Engineer: The binder covers a largely acidic patch of strands and loops on bacterial transcriptional coactivator p15 (PC4). It is an antibody Fv, numbered sequentially along each chain.

The target is: MTDIKRNDTEIVRVSKREYKGHEFIDLRIYYQDDEGDYKPTKKGITINPKLVDELIDALKKEKDSAPEKE

The starting heavy and light chains are: VH: QVQLVQSGAEVKKPGASVKVSCKASGYTFTKYFIHWVRQAPGQGLEWMGRILTKNGETKYAPRLQDRVTMTRDTSTSTVYMELSSLRSEDTAVYYCARPEKLIPRYWGQGTTVTVSS VL: DVVMTQSPLSLPVTLGQPASISCKSSQSLFAGYDKNRLNWFQQRPGQSPRRLIYWASKRDSGVPDRFSGSGSGTDFTLKISRVEAEDVGVYYCMQFLNLPFTFGQGTRLEIK

Structure prediction before any mutation:
Amino acid sequence: MTDIKRNDTEIVRVSKREYKGHEFIDLRIYYQDDEGDYKPTKKGITINPKLVDELIDALKKEKDSAPEKE
Amino acid sequence: QVQLVQSGAEVKKPGASVKVSCKASGYTFTKYFIHWVRQAPGQGLEWMGRILTKNGETKYAPRLQDRVTMTRDTSTSTVYMELSSLRSEDTAVYYCARPEKLIPRYWGQGTTVTVSS
Amino acid sequence: DVVMTQSPLSLPVTLGQPASISCKSSQSLFAGYDKNRLNWFQQRPGQSPRRLIYWASKRDSGVPDRFSGSGSGTDFTLKISRVEAEDVGVYYCMQFLNLPFTFGQGTRLEIK
């Protein structure tokens, strides 16, 4: 489990989880509550472990590319 | 009802220290941060830092971190803010505040600290 | 540090007329769960600050509906639709995205 700081009140937590016998990787925004504990938000994705290398390659490609127009 | 009651006014000389208390009631003390915010006469608000009352973990404003210390006593539901090496520009009203949704919401009455020679 | 800039710093207003206060931040306050990390405080003469608006646009309980907040990213506005005598005081915006939390300089609202 690895926490990536977004700002002083939010993290992205990367964790391996299991649901009904199926493993998955969860990438999710957690917020700091008034108790100082990080709680999950509904903002996140789940990735099949078999697709993780493909995600890593996509992230490396986009790291240095020009922004998409919006 | 959430209530924060602060210690009384202080007059200090430059170079001294001051310790202001903030007693909380009306809620579970260990479930919230306490923030400290000060206001110099006729001036705006300055965030000084916060303490997590559960474990005493602190974060301080970088401008003050060498001089400010925040502590708590869970047995009395009280937070303390100590500011050392006082200067005339430390003359201010000092507030404690309990957050809700991470933002100060319930404020103490304020403690006037006057630093004069 | 995130710098918060308010304008105007002094705001004389006739009773019953609208008032508008601008707050600009040196960096975007939009966070990943779709909320701007900005709030507004009111400080009446001789009193502790009072929270009015959180998350840029959400009115705190007990705050009259003549107060509204708007804006996103770096540009934010507090509006009072019809100023009343009890609205006299200083208004502060505050960011809480990154430590240290920082306030605008304040806007003093007065009845002229």

Analyst: All structures and binding outcomes here are computed, with nothing measured experimentally.

Engineer: Is heavy E100G/light A31D worth synthesizing for tighter binding?

Analyst: No, it is predicted to bind worse than the start. Heavy Glu100 grazes target Asp34, and light Ala31 grazes target Arg6, Asn7 and Glu10. The candidate cannot be placed reliably, so its contacts offer no explanation.

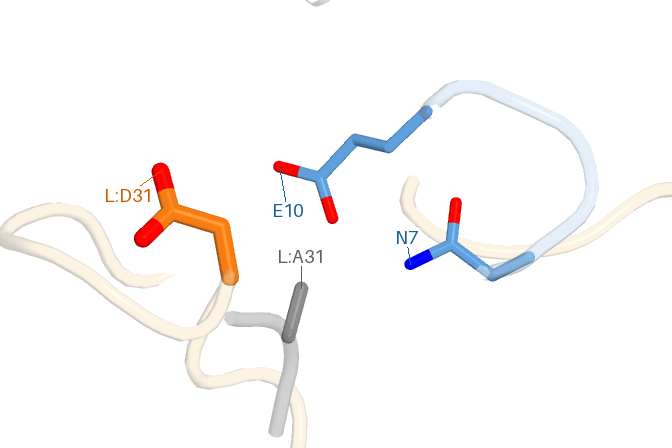
Light A31D near target Asn7 and Glu10, with the old side chain gray, the new one orange and target residues blue. Only one of the repeated predictions is pictured each time, with dashes for its possible hydrogen bonds; only those that persist from model to model count as bonds in the text.

Engineer: Does light G32N show enhanced affinity over the start?

Analyst: No, predicted affinity is comparable. Like glycine, asparagine only brushes target Arg6, Glu10, Ile29 and Lys43, and its amide finds no partner there.

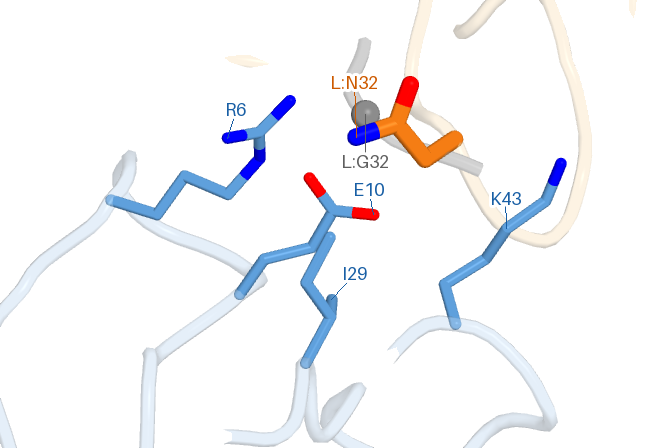
Light G32N with target Arg6, Glu10, Ile29 and Lys43.

Engineer: Does light G32M/L97T bind less or more avidly?

Analyst: About equally, as modelled. Light Met32 rests against target Ile29 and makes a backbone hydrogen bond to Glu10, while light Thr97 gives up leucine's packing against target Asn7. Light Arg37 gains a hydrogen bond to target Thr9, and light Asn98 loses one to target Asp8. Gains and losses may cancel.

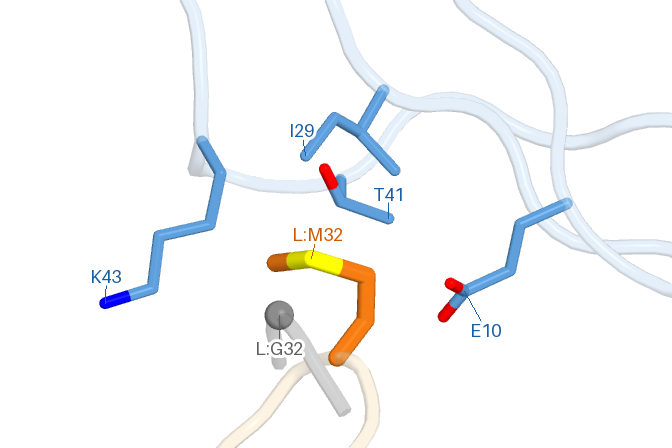
Light G32M with target Glu10, Ile29, Thr41 and Lys43, the old binder overlaid on the new pose.

Engineer: Is heavy L102H worth making?

Analyst: No, weaker binding is expected. In CDR-H3, heavy Leu102 lies against target Thr9 and Asp33 and makes a backbone hydrogen bond to Asp34. A more polar, rigid ring may fit poorly there, though the candidate's pose is uncertain.

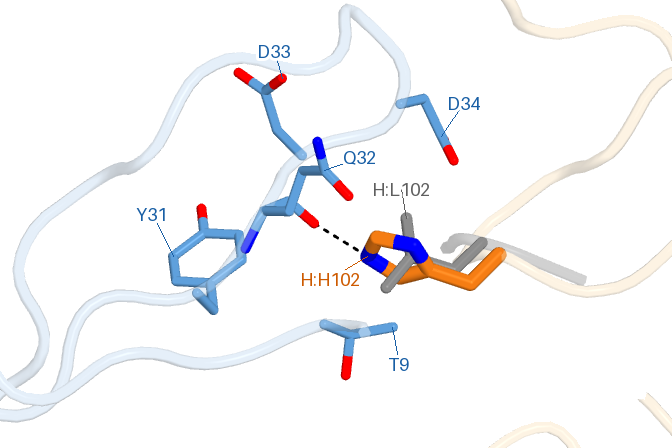
Heavy L102H with target Thr9, Tyr31, Gln32, Asp33 and Asp34.

Engineer: Does heavy K54H/light L99D enhance affinity?

Analyst: No, predicted affinity is diminished. Heavy Lys54 forms a salt bridge with target Asp37 and hydrogen-bonds to the Glu35 backbone, while light Leu99 sits against target Asp8. Removing a positive charge and adding an acid could both hurt, but no dependable pose shows this.

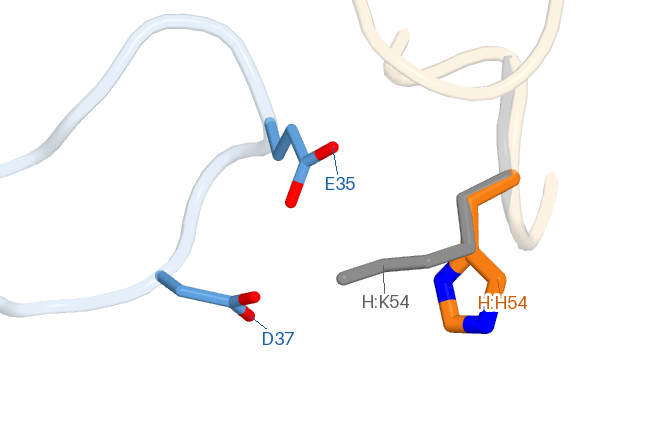
Heavy K54H with target Glu35 and Asp37, the variant overlaid on the earlier pose.

Engineer: Does heavy K31H/P99H bind less or more avidly?

Analyst: Less avidly, by prediction, so the start remains the running best. Heavy Lys31 leans on target Glu35, and heavy Pro99 skims target Asp34. The histidines' placement is unresolved, and neither can be singled out.

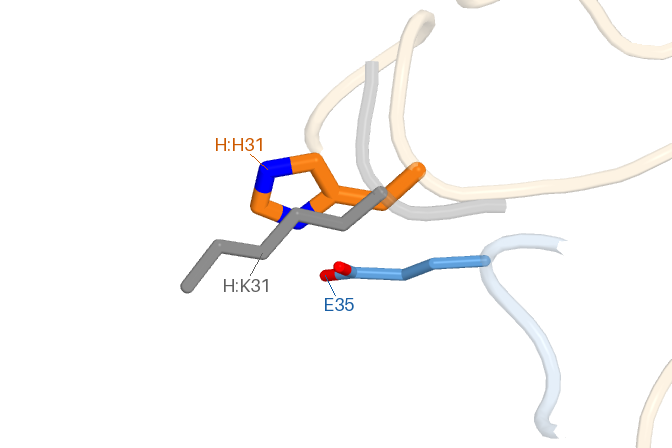
Heavy K31H with target Glu35.

Engineer: Is light Y33D/F96N worth synthesizing?

Analyst: Likely yes: it is predicted to bind better and becomes the running best. Light Asp33 loses tyrosine's contact with target Tyr31 and sits near the like-charged Glu10. Light Asn96 grazes target Thr9, as phenylalanine does. Light Leu97 gains a backbone hydrogen bond to that threonine, but heavy Phe33 loses its backbone bond to target Asp34, and light Arg37 its salt bridge to target Glu10. These contacts do not readily explain the gain.

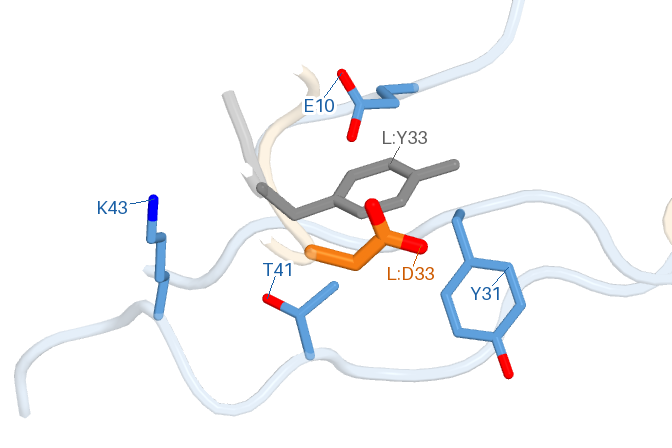
Light Y33D with target Glu10, Tyr31, Thr41 and Lys43.

Engineer: Does heavy F33L/light L99F enhance affinity over that design?

Analyst: Yes, computed affinity is enhanced, and both mutations carry forward. Heavy Leu33 gives up the ring's contacts with target Gln32 and Gly36 but restores the backbone pairing with Asp34. Light Phe99 keeps the packing and backbone bond at target Asp8. Heavy Pro99 and Leu102 settle against target Asp34 and Thr9 respectively, while heavy Arg50 and Lys54 lose hydrogen bonds. A closer fit around target Asp34 may be responsible.

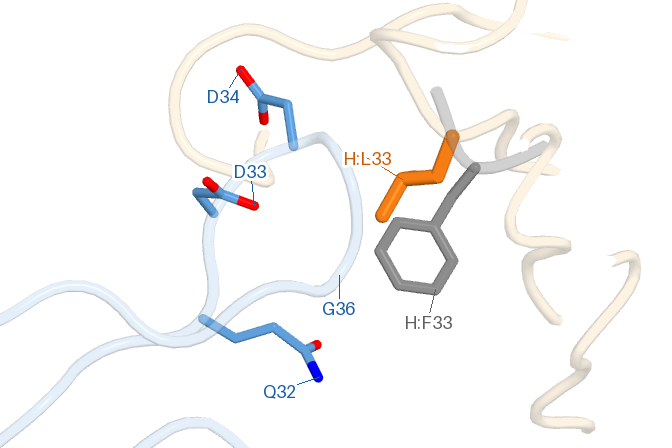
Heavy F33L with target Gln32, Asp33, Asp34 and Gly36.

Engineer: Does light D34I/F99L bind less or more avidly?

Analyst: Less avidly, as modelled. Light Ile34 touches target Lys43 but cannot make aspartate's salt bridge, while light Leu99 keeps the contacts with target Asp8. Heavy Lys31 also leaves target Glu35. The lost charge pair is a plausible cause, although light Arg37 regains its bridge to target Glu10.

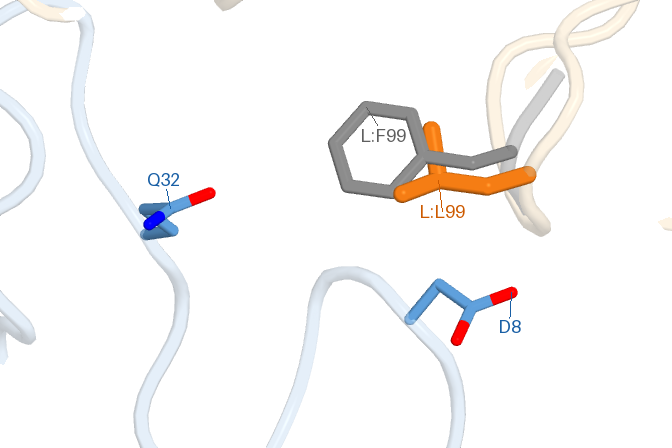
Light F99L with target Asp8 and Gln32.

Engineer: Would light L97S/F99Y be worth making?

Analyst: No, it is expected to bind worse. Light Ser97 replaces packing against target Asn7 with a hydrogen bond, and light Tyr99 adds one to target Gln32. Polar groups must shed water to pair up, and these bonds may not repay that cost.

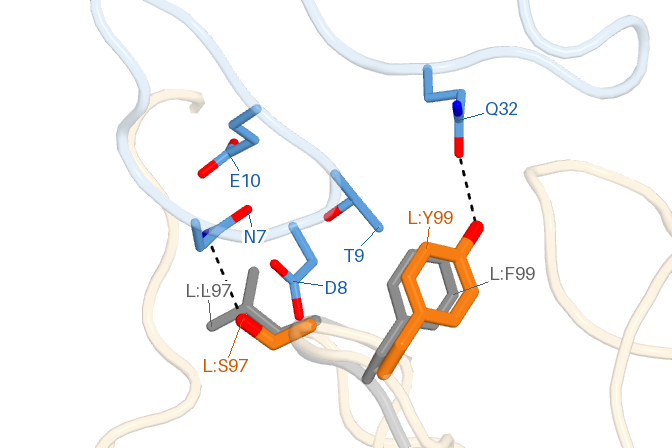
Light L97S/F99Y with target Asn7, Asp8, Thr9, Glu10 and Gln32.

Engineer: Does light G32E improve affinity over the running best?

Analyst: No, predicted affinity falls. Light Gly32 now makes a backbone hydrogen bond to target Glu10, which glutamate trades for contact with Ile29. Light Asp33 also loses contact with target Thr41. Since asparagine and methionine are tolerated in the starting design, the trouble may be charge near target Glu10 more than size.

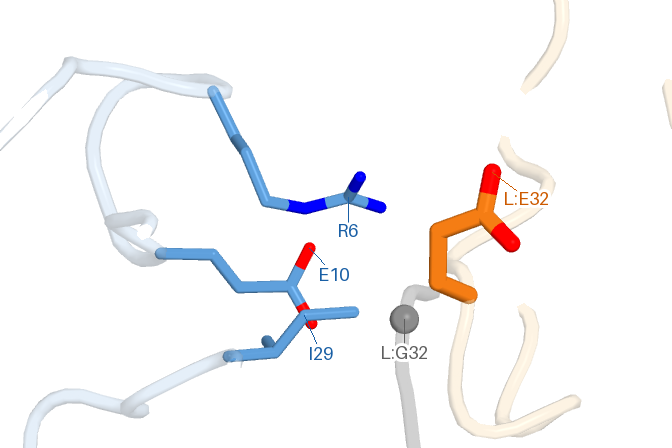
Light G32E with target Arg6, Glu10 and Ile29.

Engineer: Does heavy E100S/light F101L bind less or more avidly?

Analyst: Less avidly, the predictions say. Heavy Ser100 stays marginal to target Asp34, like glutamate. In CDR-L3, light Phe101 presses against target Thr9, whereas leucine makes no lasting contact, and light Asn98 loses its packing against target Asp8.

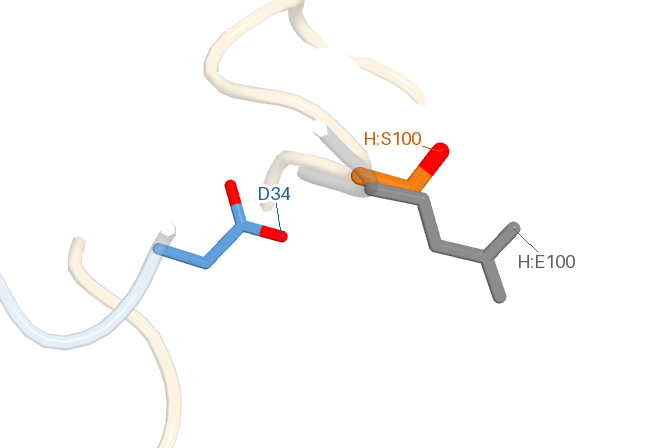
Heavy E100S with target Asp34.

Engineer: Is heavy L33D/light D34L worth synthesizing?

Analyst: No, predicted binding is far worse. Heavy Asp33 keeps the backbone pairing with target Asp34 but puts acid beside acid. Light Leu34 replaces the salt bridge to target Lys43 with simple packing. Added repulsion and lost attraction probably compound.

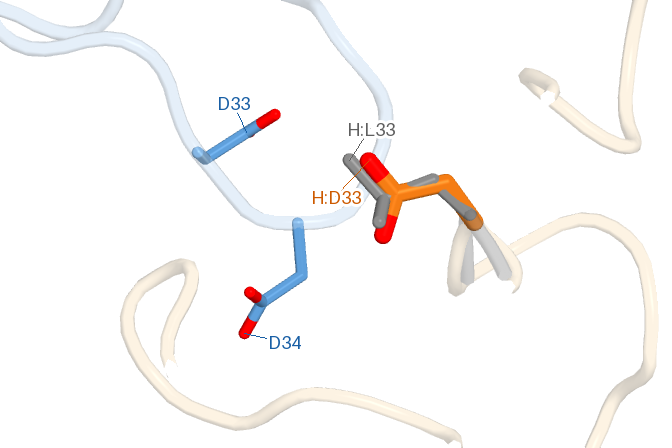
Heavy L33D with target Asp33 and Asp34.

Engineer: Does heavy E100S alone enhance affinity?

Analyst: No, computed affinity is comparable, and the running best stands. Either side chain only skims target Asp34. This points to light F101L as the likely cost in the earlier pair.

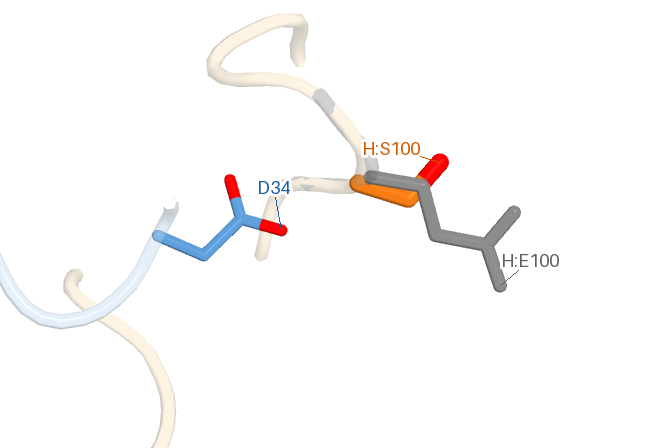
Heavy E100S alone, with target Asp34.

Engineer: Does light G32F/D34G bind less or more avidly?

Analyst: Far less avidly, as modelled. Light Phe32 lies against target Arg6 and Ile29 and keeps the backbone bond to Glu10. Light Gly34, however, forfeits the salt bridge to target Lys43, and light Asp33 leaves target Thr41. Glycine may also loosen CDR-L1, though the mutations' effects cannot be separated.

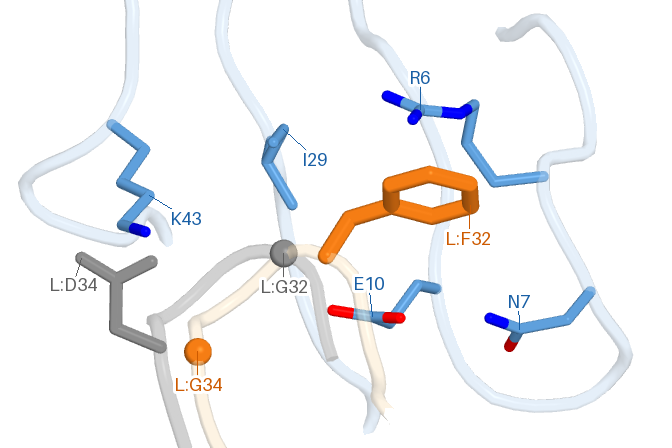
Light G32F/D34G with target Arg6, Asn7, Glu10, Ile29 and Lys43.

Engineer: Is heavy I103S worth making?

Analyst: Likely yes: predicted binding improves, and the mutation is kept. Heavy Ile103 has no stable target contact, and serine only brushes target Asp34, so the effect is probably indirect. Heavy Arg50 regains its hydrogen bond to target Gln32, and light Asp33 no longer crowds target Glu10, although heavy Leu102 loses packing against target Thr9 and Gln32.

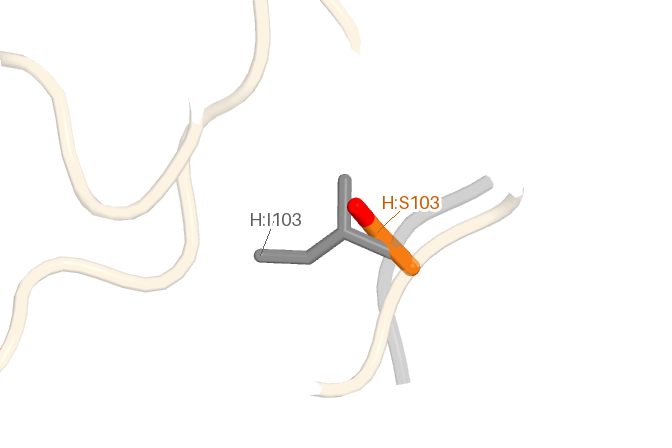
Heavy I103S, with no target residue near enough to draw.

Engineer: Which design is best overall?

Analyst: The one carrying heavy F33L/I103S and light Y33D/F96N/L99F, which is predicted to bind far better than the start.

Its sequence is: VH: QVQLVQSGAEVKKPGASVKVSCKASGYTFTKYLIHWVRQAPGQGLEWMGRILTKNGETKYAPRLQDRVTMTRDTSTSTVYMELSSLRSEDTAVYYCARPEKLSPRYWGQGTTVTVSS VL: DVVMTQSPLSLPVTLGQPASISCKSSQSLFAGDDKNRLNWFQQRPGQSPRRLIYWASKRDSGVPDRFSGSGSGTDFTLKISRVEAEDVGVYYCMQNLNFPFTFGQGTRLEIK

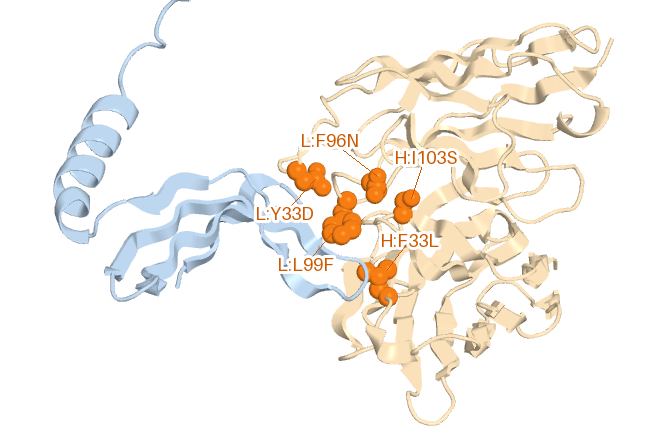
The whole final complex, target pale blue and binder pale orange, with side chains that differ from the start as orange spheres.

Engineer: What does this target want from a binder?

Analyst: The predictions favor backbone hydrogen bonds supported by nonpolar side chains. Heavy Leu33 and Leu102 hold the loop around target Asp34, helped by heavy Tyr32, Pro99 and Lys101. Light Leu97, Phe99 and Phe101 cover target Asn7 to Thr9, with light Asn98 adding a hydrogen bond.

Around that core, they favor complementary partners: light Asp34 for target Lys43, heavy Lys31 and Lys54 for target Glu35 and Asp37, and heavy Arg50 for target Gln32. Serine suits heavy position 103, and glycine suffices at light position 32.

They disfavor histidine at heavy 102, glutamate at light 32 and probably losing the ring at light 101. Candidates that remove light Asp34 or put an acid at heavy 33 or light 99 also fare worse, though that evidence comes only from paired mutations.